Student: One glutamate stands out at this site on the Peptidase C39 domain-containing protein, holding a binder arginine through both side chain and backbone.

The target sequence is MKNPQTRALMIGKYGCLAMCYLYCMGIIPESEGEMIKHISTAMDKGLLDEECTVLNASALLHFFTGKNWHVEKKEIKDISRIKGPTPVRYVYFDEKGKEHGHWVVVEDGKIVFNSISNSVCVKIGKPASARIITLYK

The starting minibinder is GSAEDRALLLGDPDDDELPELEPSPDDPNAPEIPPELRDPDRTPRERAVLAYELARRAGSPEERRAYLRILRRILRGIVADWERADQ

Backbone model:
Amino acid sequence: MKNPQTRALMIGKYGCLAMCYLYCMGIIPESEGEMIKHISTAMDKGLLDEECTVLNASALLHFFTGKNWHVEKKEIKDISRIKGPTPVRYVYFDEKGKEHGHWVVVEDGKIVFNSISNSVCVKIGKPASARIITLYK
Amino acid sequence: GSAEDRALLLGDPDDDELPELEPSPDDPNAPEIPPELRDPDRTPRERAVLAYELARRAGSPEERRAYLRILRRILRGIVADWERADQ
């Protein structure tokens, strides 16, 4: 196992999309340790890299649930038409023009999950993209 | 990005011992702990990221070392919780 403190920090810094996928799959960890265990196990299986990049979203969701999911990237400008639980990236640009992004889960046009308490991206940013999740037959 | 994060975490302060920060009023030169690091509404991982960013932007080696010690204490707690979840 990689250095566990380093891994916990990386999950804290970069893990928001992975946490959104856990939420969308109905996995609600009871503690910080349980949440990190799910994500770290996915890293060990090569489904996330060391920076929590989702290398194959369908494979990650299959690992979480045993079911076959399709995940489509879609650019969006608002969340009003999103019905089912859907990861959405909020973005703002700072004074130097640098992009800052953060993922949340939206359901029925509302943010229902946010991995951090005070996301600047959500407060002053705009929705920019979504990961649309559908179940294969 | 992550290479810089790993280098700062691994290559900076003395790793032999992380000091007890909260019950250590005996160091009058210790930097004041920002209230955000004690905010009960933030998760441990949120506080860890904040401590990391404060260390990264610290204006002195002493200040950076203090924030990294806070960071490692928080991360030790998260890892202990993780170990309990594995049982």

Tutor: That is the target's Glu32, paired with the binder's Arg45. All structures and binding effects here are computed predictions and may be mistaken.

Student: Take the binder swaps R45K, E46K, L75E and I78T. In helix 3, Arg45 meets the target's Gly12, Met19, Glu32, Met35 and Ser115, while Glu46 hydrogen-bonds to its Ser117. In helix 4, Leu75 rests on target Gln5, Ala8 and Leu9, and Ile78 grazes target Ile36. Is this mutant a downgrade?

Tutor: Yes, a large predicted downgrade, with no reliable pose. Reversing one charge and putting another on a nonpolar patch could both hurt, but neither is isolated.

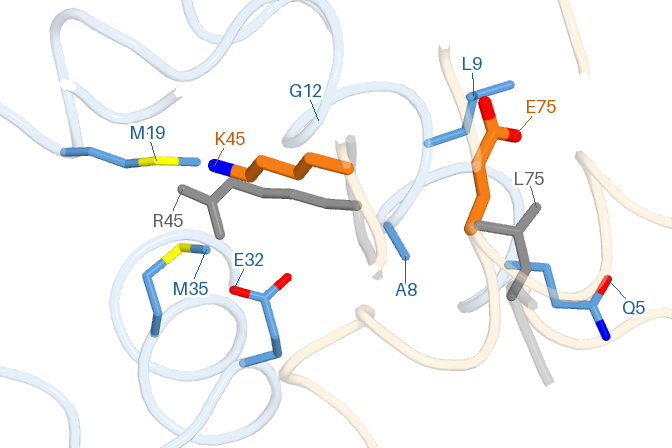
R45K and L75E laid onto the earlier pose near Leu9 and Glu32, with old side chains gray, new ones orange and target residues blue. Dashes in these pictures mark polar contacts in a single prediction; the text follows the consensus of the predictions, so the two can differ.

Student: Tyr52, in binder helix 3, lies against target Leu9 and Lys13. Is binding lost with Y52L?

Tutor: No, a gain is predicted, making this the best design so far. Leu52 keeps only the contact with target Leu9, which the binder's own Leu9 now joins. A compact nonpolar side chain probably fits this patch better.

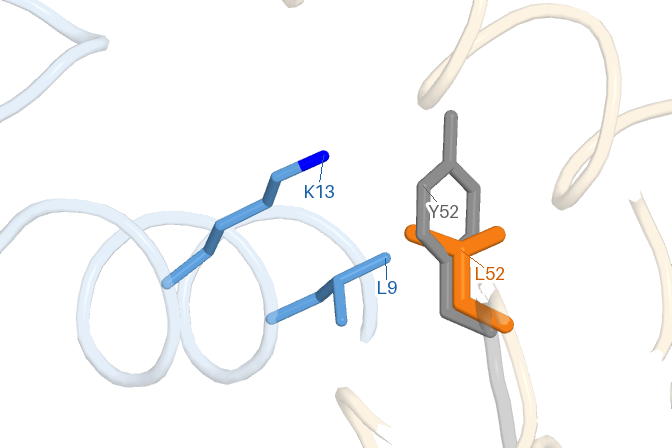
Y52L beside target Leu9 and Lys13.

Student: The binder's loop residue Glu20 has no lasting target contact. If I introduce E20D, does binding go down?

Tutor: No, it holds steady in the model. Asp20 makes no stable contact either, and Glu20 stays.

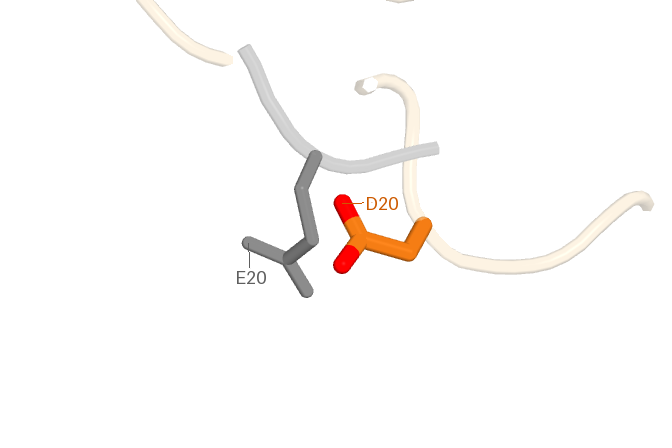
E20D, with the old binder laid onto the new pose and no target residue close enough to show.

Student: Does L52Q, replacing the leucine against target Leu9, improve on the best design so far?

Tutor: No, it is a predicted step backward. Gln52 hydrogen-bonds to target Lys13, but the pose shifts and binder Ser2 lets go of target Glu51. The new bond apparently cannot replace nonpolar packing.

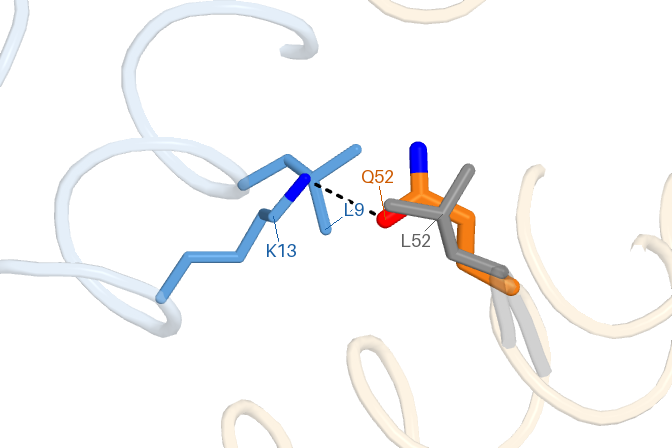
L52Q near target Leu9 and Lys13.

Student: Next come R6F, L10S, T43N and E46V. In helix 1, Arg6 lies on target Thr6 and Met10 and salt-bridges Glu51. Binder Leu10 and Thr43 only brush the target, and Glu46 bonds to its Ser117. Should we call this a downgrade?

Tutor: Yes, a severe one, with no dependable pose predicted. Phenylalanine and valine cannot make those polar bonds, though any of the swaps could contribute.

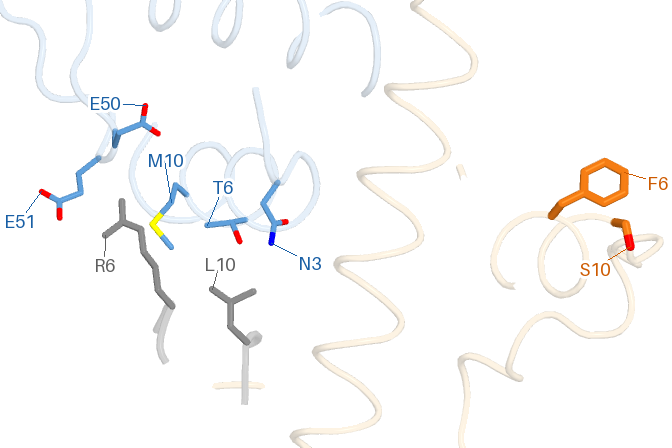
R6F and L10S laid onto the earlier pose near target Thr6, Met10 and Glu51.

Student: Gly1, at the binder's tip, grazes target Tyr14. Does G1N cost binding?

Tutor: No, predicted binding is preserved. Asn1 touches that tyrosine just as lightly, and Gly1 stays for now.

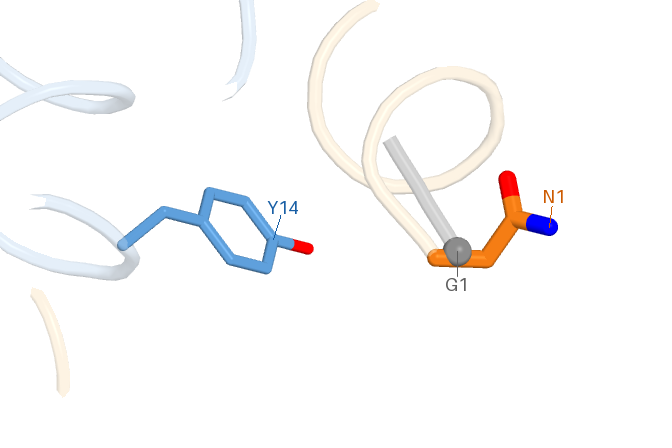
G1N beside target Tyr14.

Student: Ser2, in binder helix 1, sits against target Tyr14 and hydrogen-bonds to Glu51. Does binding fall with S2N?

Tutor: Yes, it is expected to drop. Asn2 keeps Glu51 but leaves Tyr14, and binder Asp5 loses its bond to that tyrosine. The larger side chain may keep the helix from settling closely.

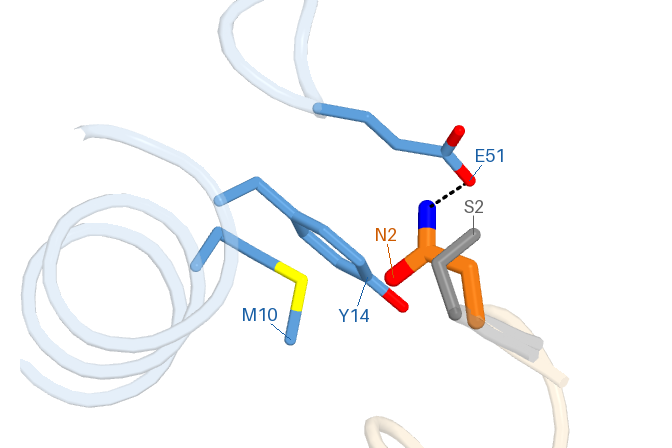
S2N near target Met10, Tyr14 and Glu51.

Student: Consider N29E, D81E, W82Y and D86R. Loop residue Asn29 has no steady contact. In helix 4, Asp81 bonds to the backbone of target Glu32 and Gly33, Trp82 lies among its Pro4, Arg7, Ile36, Lys37 and Ser40, and Asp86 salt-bridges Lys37. An improvement?

Tutor: No, a long step backward, and no convincing pose is predicted. A smaller ring and an arginine facing lysine are plausible causes, but cannot be separated.

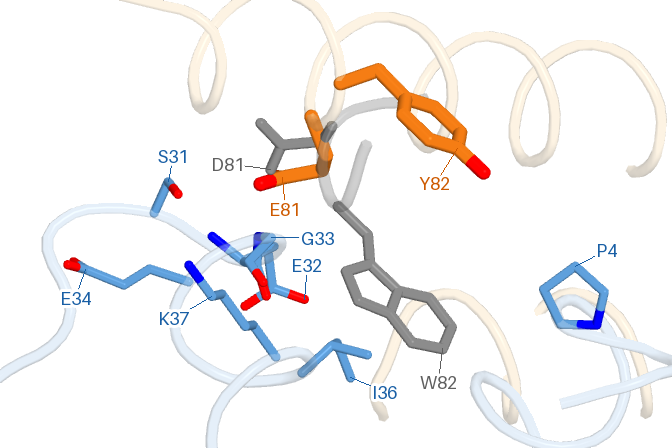
W82Y and D81E laid onto the earlier pose near target Gly33, Ile36 and Lys37.

Student: Back at the binder leucine that covers target Leu9, is L52P a downgrade?

Tutor: Yes, a large one by prediction, with no trustworthy pose. Proline lacks the backbone hydrogen a helix needs and probably distorts helix 3.

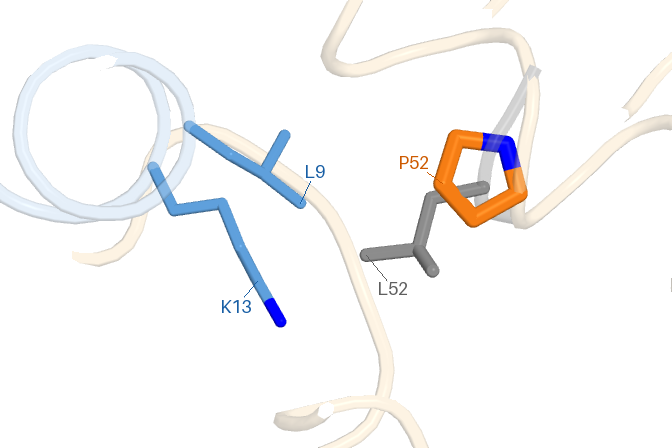
L52P near target Leu9 and Lys13.

Student: Binder Asp86 touches and salt-bridges target Lys37. Is binding lost with D86E?

Tutor: No, the model shows a gain, and this becomes the best design so far. Glu86 still lies against Lys37, without the salt bridge, so the contacts don't explain it. Glutamate's greater preference for helices may help.

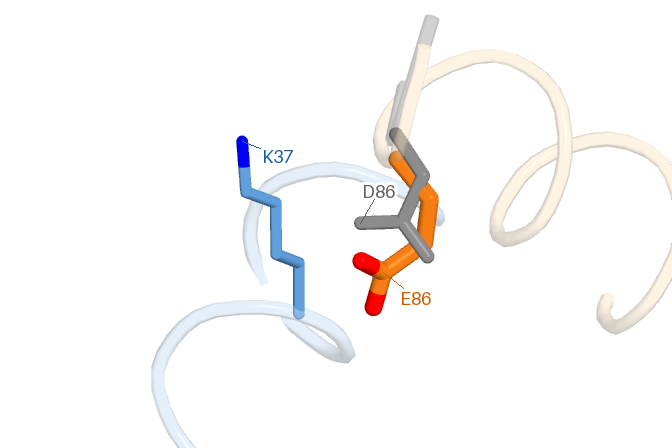
D86E beside target Lys37.

Student: Arg76, in binder helix 4, only skims target Gln5. If I introduce R76S, does binding go down?

Tutor: Yes, predicted binding drops sharply. Ser76 hydrogen-bonds to Gln5, but the pose moves, and binder Asp5 trades target Lys13 and Tyr14 for Arg131. The arginine may support the binder's own shape.

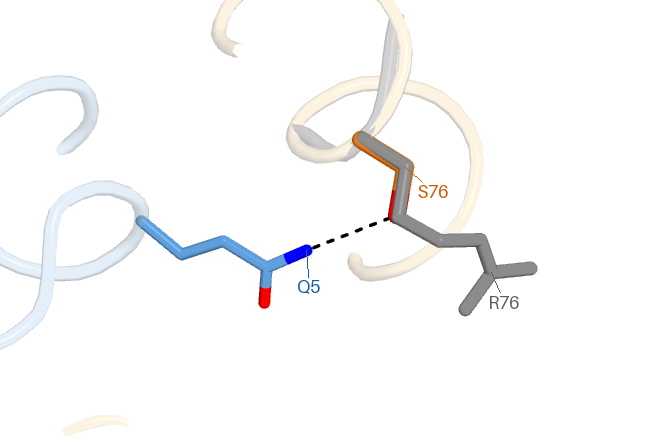
R76S near target Gln5.

Student: Does W82Q, replacing the ring between target Pro4, Ile36 and Lys37, improve things?

Tutor: No, it is predicted to be far worse, with no reliable pose. Glutamine probably cannot cover the broad surface that tryptophan does.

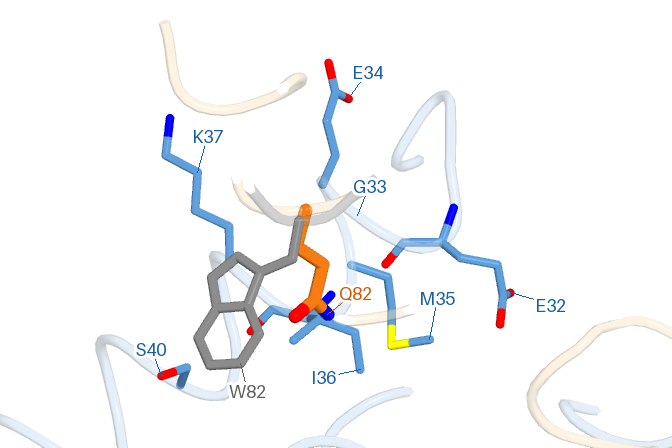
W82Q laid onto the earlier pose near target Ile36, Lys37 and Ser40.

Student: Now G1N, D41N, R42K and T43A, all in binder loops. Gly1 grazes target Tyr14, Asp41 makes a backbone hydrogen bond with target Ser117, Arg42 brushes that serine, and Thr43 brushes target Glu32. A downgrade?

Tutor: No, a predicted upgrade, and all four swaps enter the best design so far. Lys42 now bonds to Ser117, while the other three make only light contact. G1N was neutral alone, so the other swaps likely matter more, though none can be singled out.

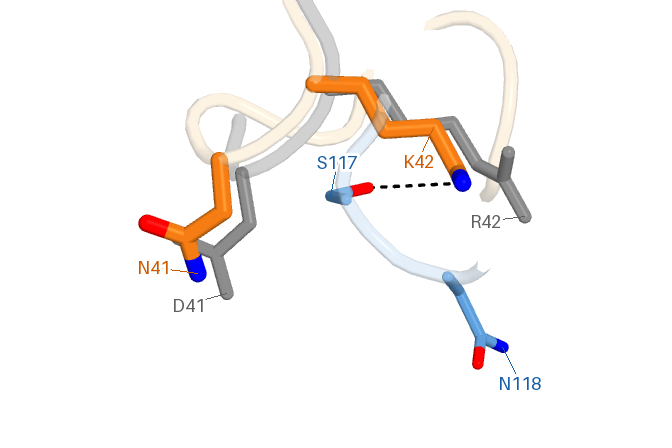
R42K and D41N near target Ser117 and Asn118.

Student: In this design, binder Trp82 also reaches target Met1. Is binding lost with W82Q here?

Tutor: Yes, predicted binding declines steeply, again without a dependable pose. The altered loop apparently cannot make up for the missing ring.

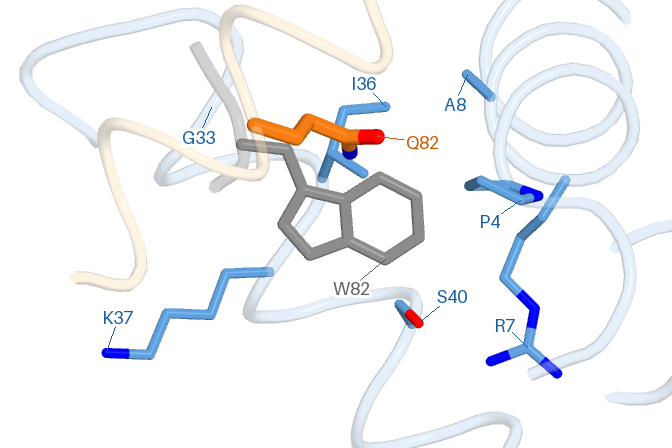
W82Q laid onto the earlier pose near target Pro4, Arg7 and Ile36.

Student: Take E46M, V79W, D81R and A85Q. Glu46 holds target Ile116 and Ser117. Along helix 4, Val79 rests on target Pro4 and Gln5, Asp81 bonds to the target backbone at Glu32 and Gly33, and Ala85 sits against its Gly33 and Glu34. Does binding go down?

Tutor: Yes, it drops heavily in the prediction, and no clear pose emerges. Bulkier residues may crowd helix 4 while acidic hydrogen-bond partners vanish, but the causes are entangled.

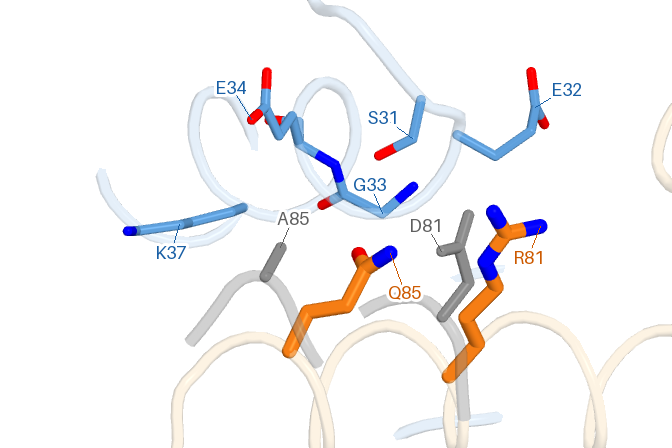
D81R and A85Q laid onto the earlier pose near target Glu32, Gly33 and Glu34.

Student: Arg72, in binder helix 4, hardly reaches target Gln5. Is R72T an improvement?

Tutor: No, a predicted step backward. Thr72 touches just as lightly, yet the pose shifts and binder Ser2 and Asp5 lose target Tyr14. The effect seems indirect, perhaps because threonine suits helices less well.

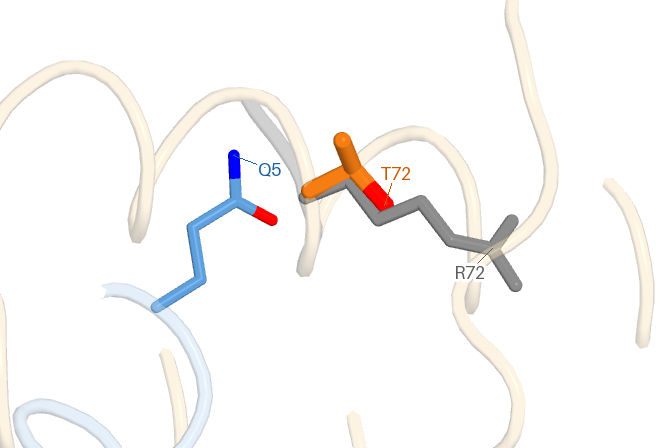
R72T near target Gln5.

Student: What about L9I, N41V, R45Y and V79A? Binder Leu9 lies on target Gln5, Thr6 and Leu9, Asn41 skims target Ser117, Arg45 grips target Glu32, and Val79 covers target Pro4 and Gln5. Is that a downgrade?

Tutor: Yes, a large computed downgrade, with no credible pose. Tyrosine cannot form the arginine's salt bridge, although the other swaps may share the blame.

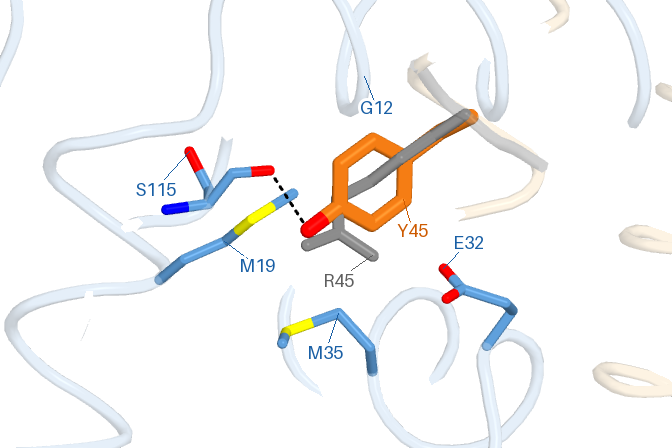
R45Y among target Gly12, Met19, Glu32, Met35 and Ser115.

Student: Binder Glu86 leans on target Lys37. Is binding lost with E86Q?

Tutor: No, it is preserved in the model. Gln86 makes the same contact, suggesting that length matters more than charge here. Glu86 stays.

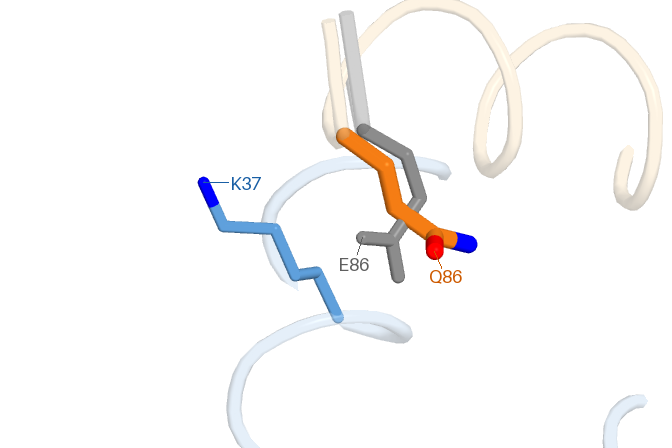
E86Q beside target Lys37.

Student: Binder Asn41 just brushes target Ser117. If I introduce N41S, does binding go down?

Tutor: No, it is predicted to hold steady. Ser41 has no lasting contact, and binder Arg45 loses target Met35 at no evident cost. Asn41 stays.

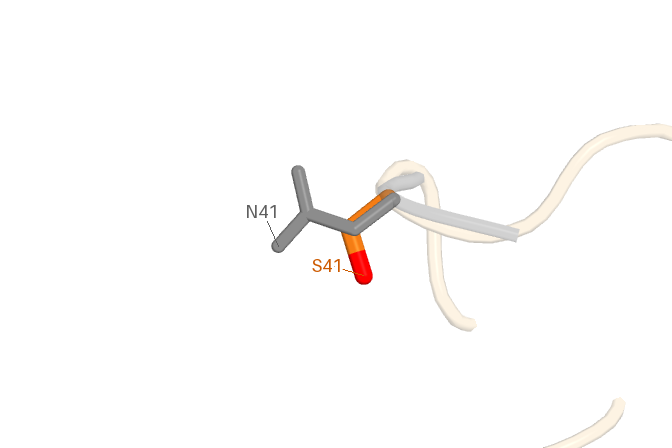
N41S, with no target residue close enough to show.

Student: Which design is best overall?

Tutor: The one carrying G1N, D41N, R42K, T43A, Y52L and D86E, predicted to be far better than the start, with a confidently modelled interface.

Its sequence is NSAEDRALLLGDPDDDELPELEPSPDDPNAPEIPPELRDPNKAPRERAVLALELARRAGSPEERRAYLRILRRILRGIVADWERAEQ

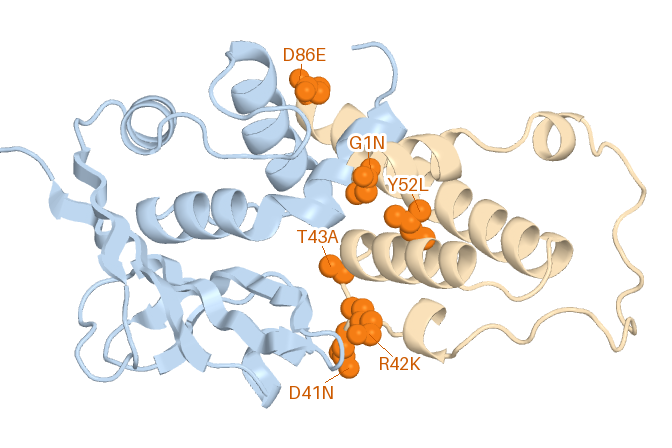
The final complex, target pale blue and binder pale orange, with side chains that differ from the start as orange spheres.

Student: So what does this target want from a binder?

Tutor: The predictions favor tryptophan at binder position 82, among target Pro4, Ile36 and Lys37, and leucine at 52, against target Leu9. They favor a small serine at 2 beside target Tyr14 and Glu51, and glutamate or glutamine at 86 along target Lys37.

The modelled interface also rests on binder Arg45 against target Glu32, Glu46 and Lys42 against target Ser117, Arg6 against target Glu50 and Glu51, and Asp5 and Glu53 against target Lys13. Binder Leu9, Leu75 and Val79 add nonpolar packing, and Asp81 bonds to the target backbone. None of these is varied alone, so their individual worth is less certain.

The predictions argue against glutamine at 52 or 82, proline in place of Leu52, and shortening the binder's Arg72 or Arg76, however little they touch the target.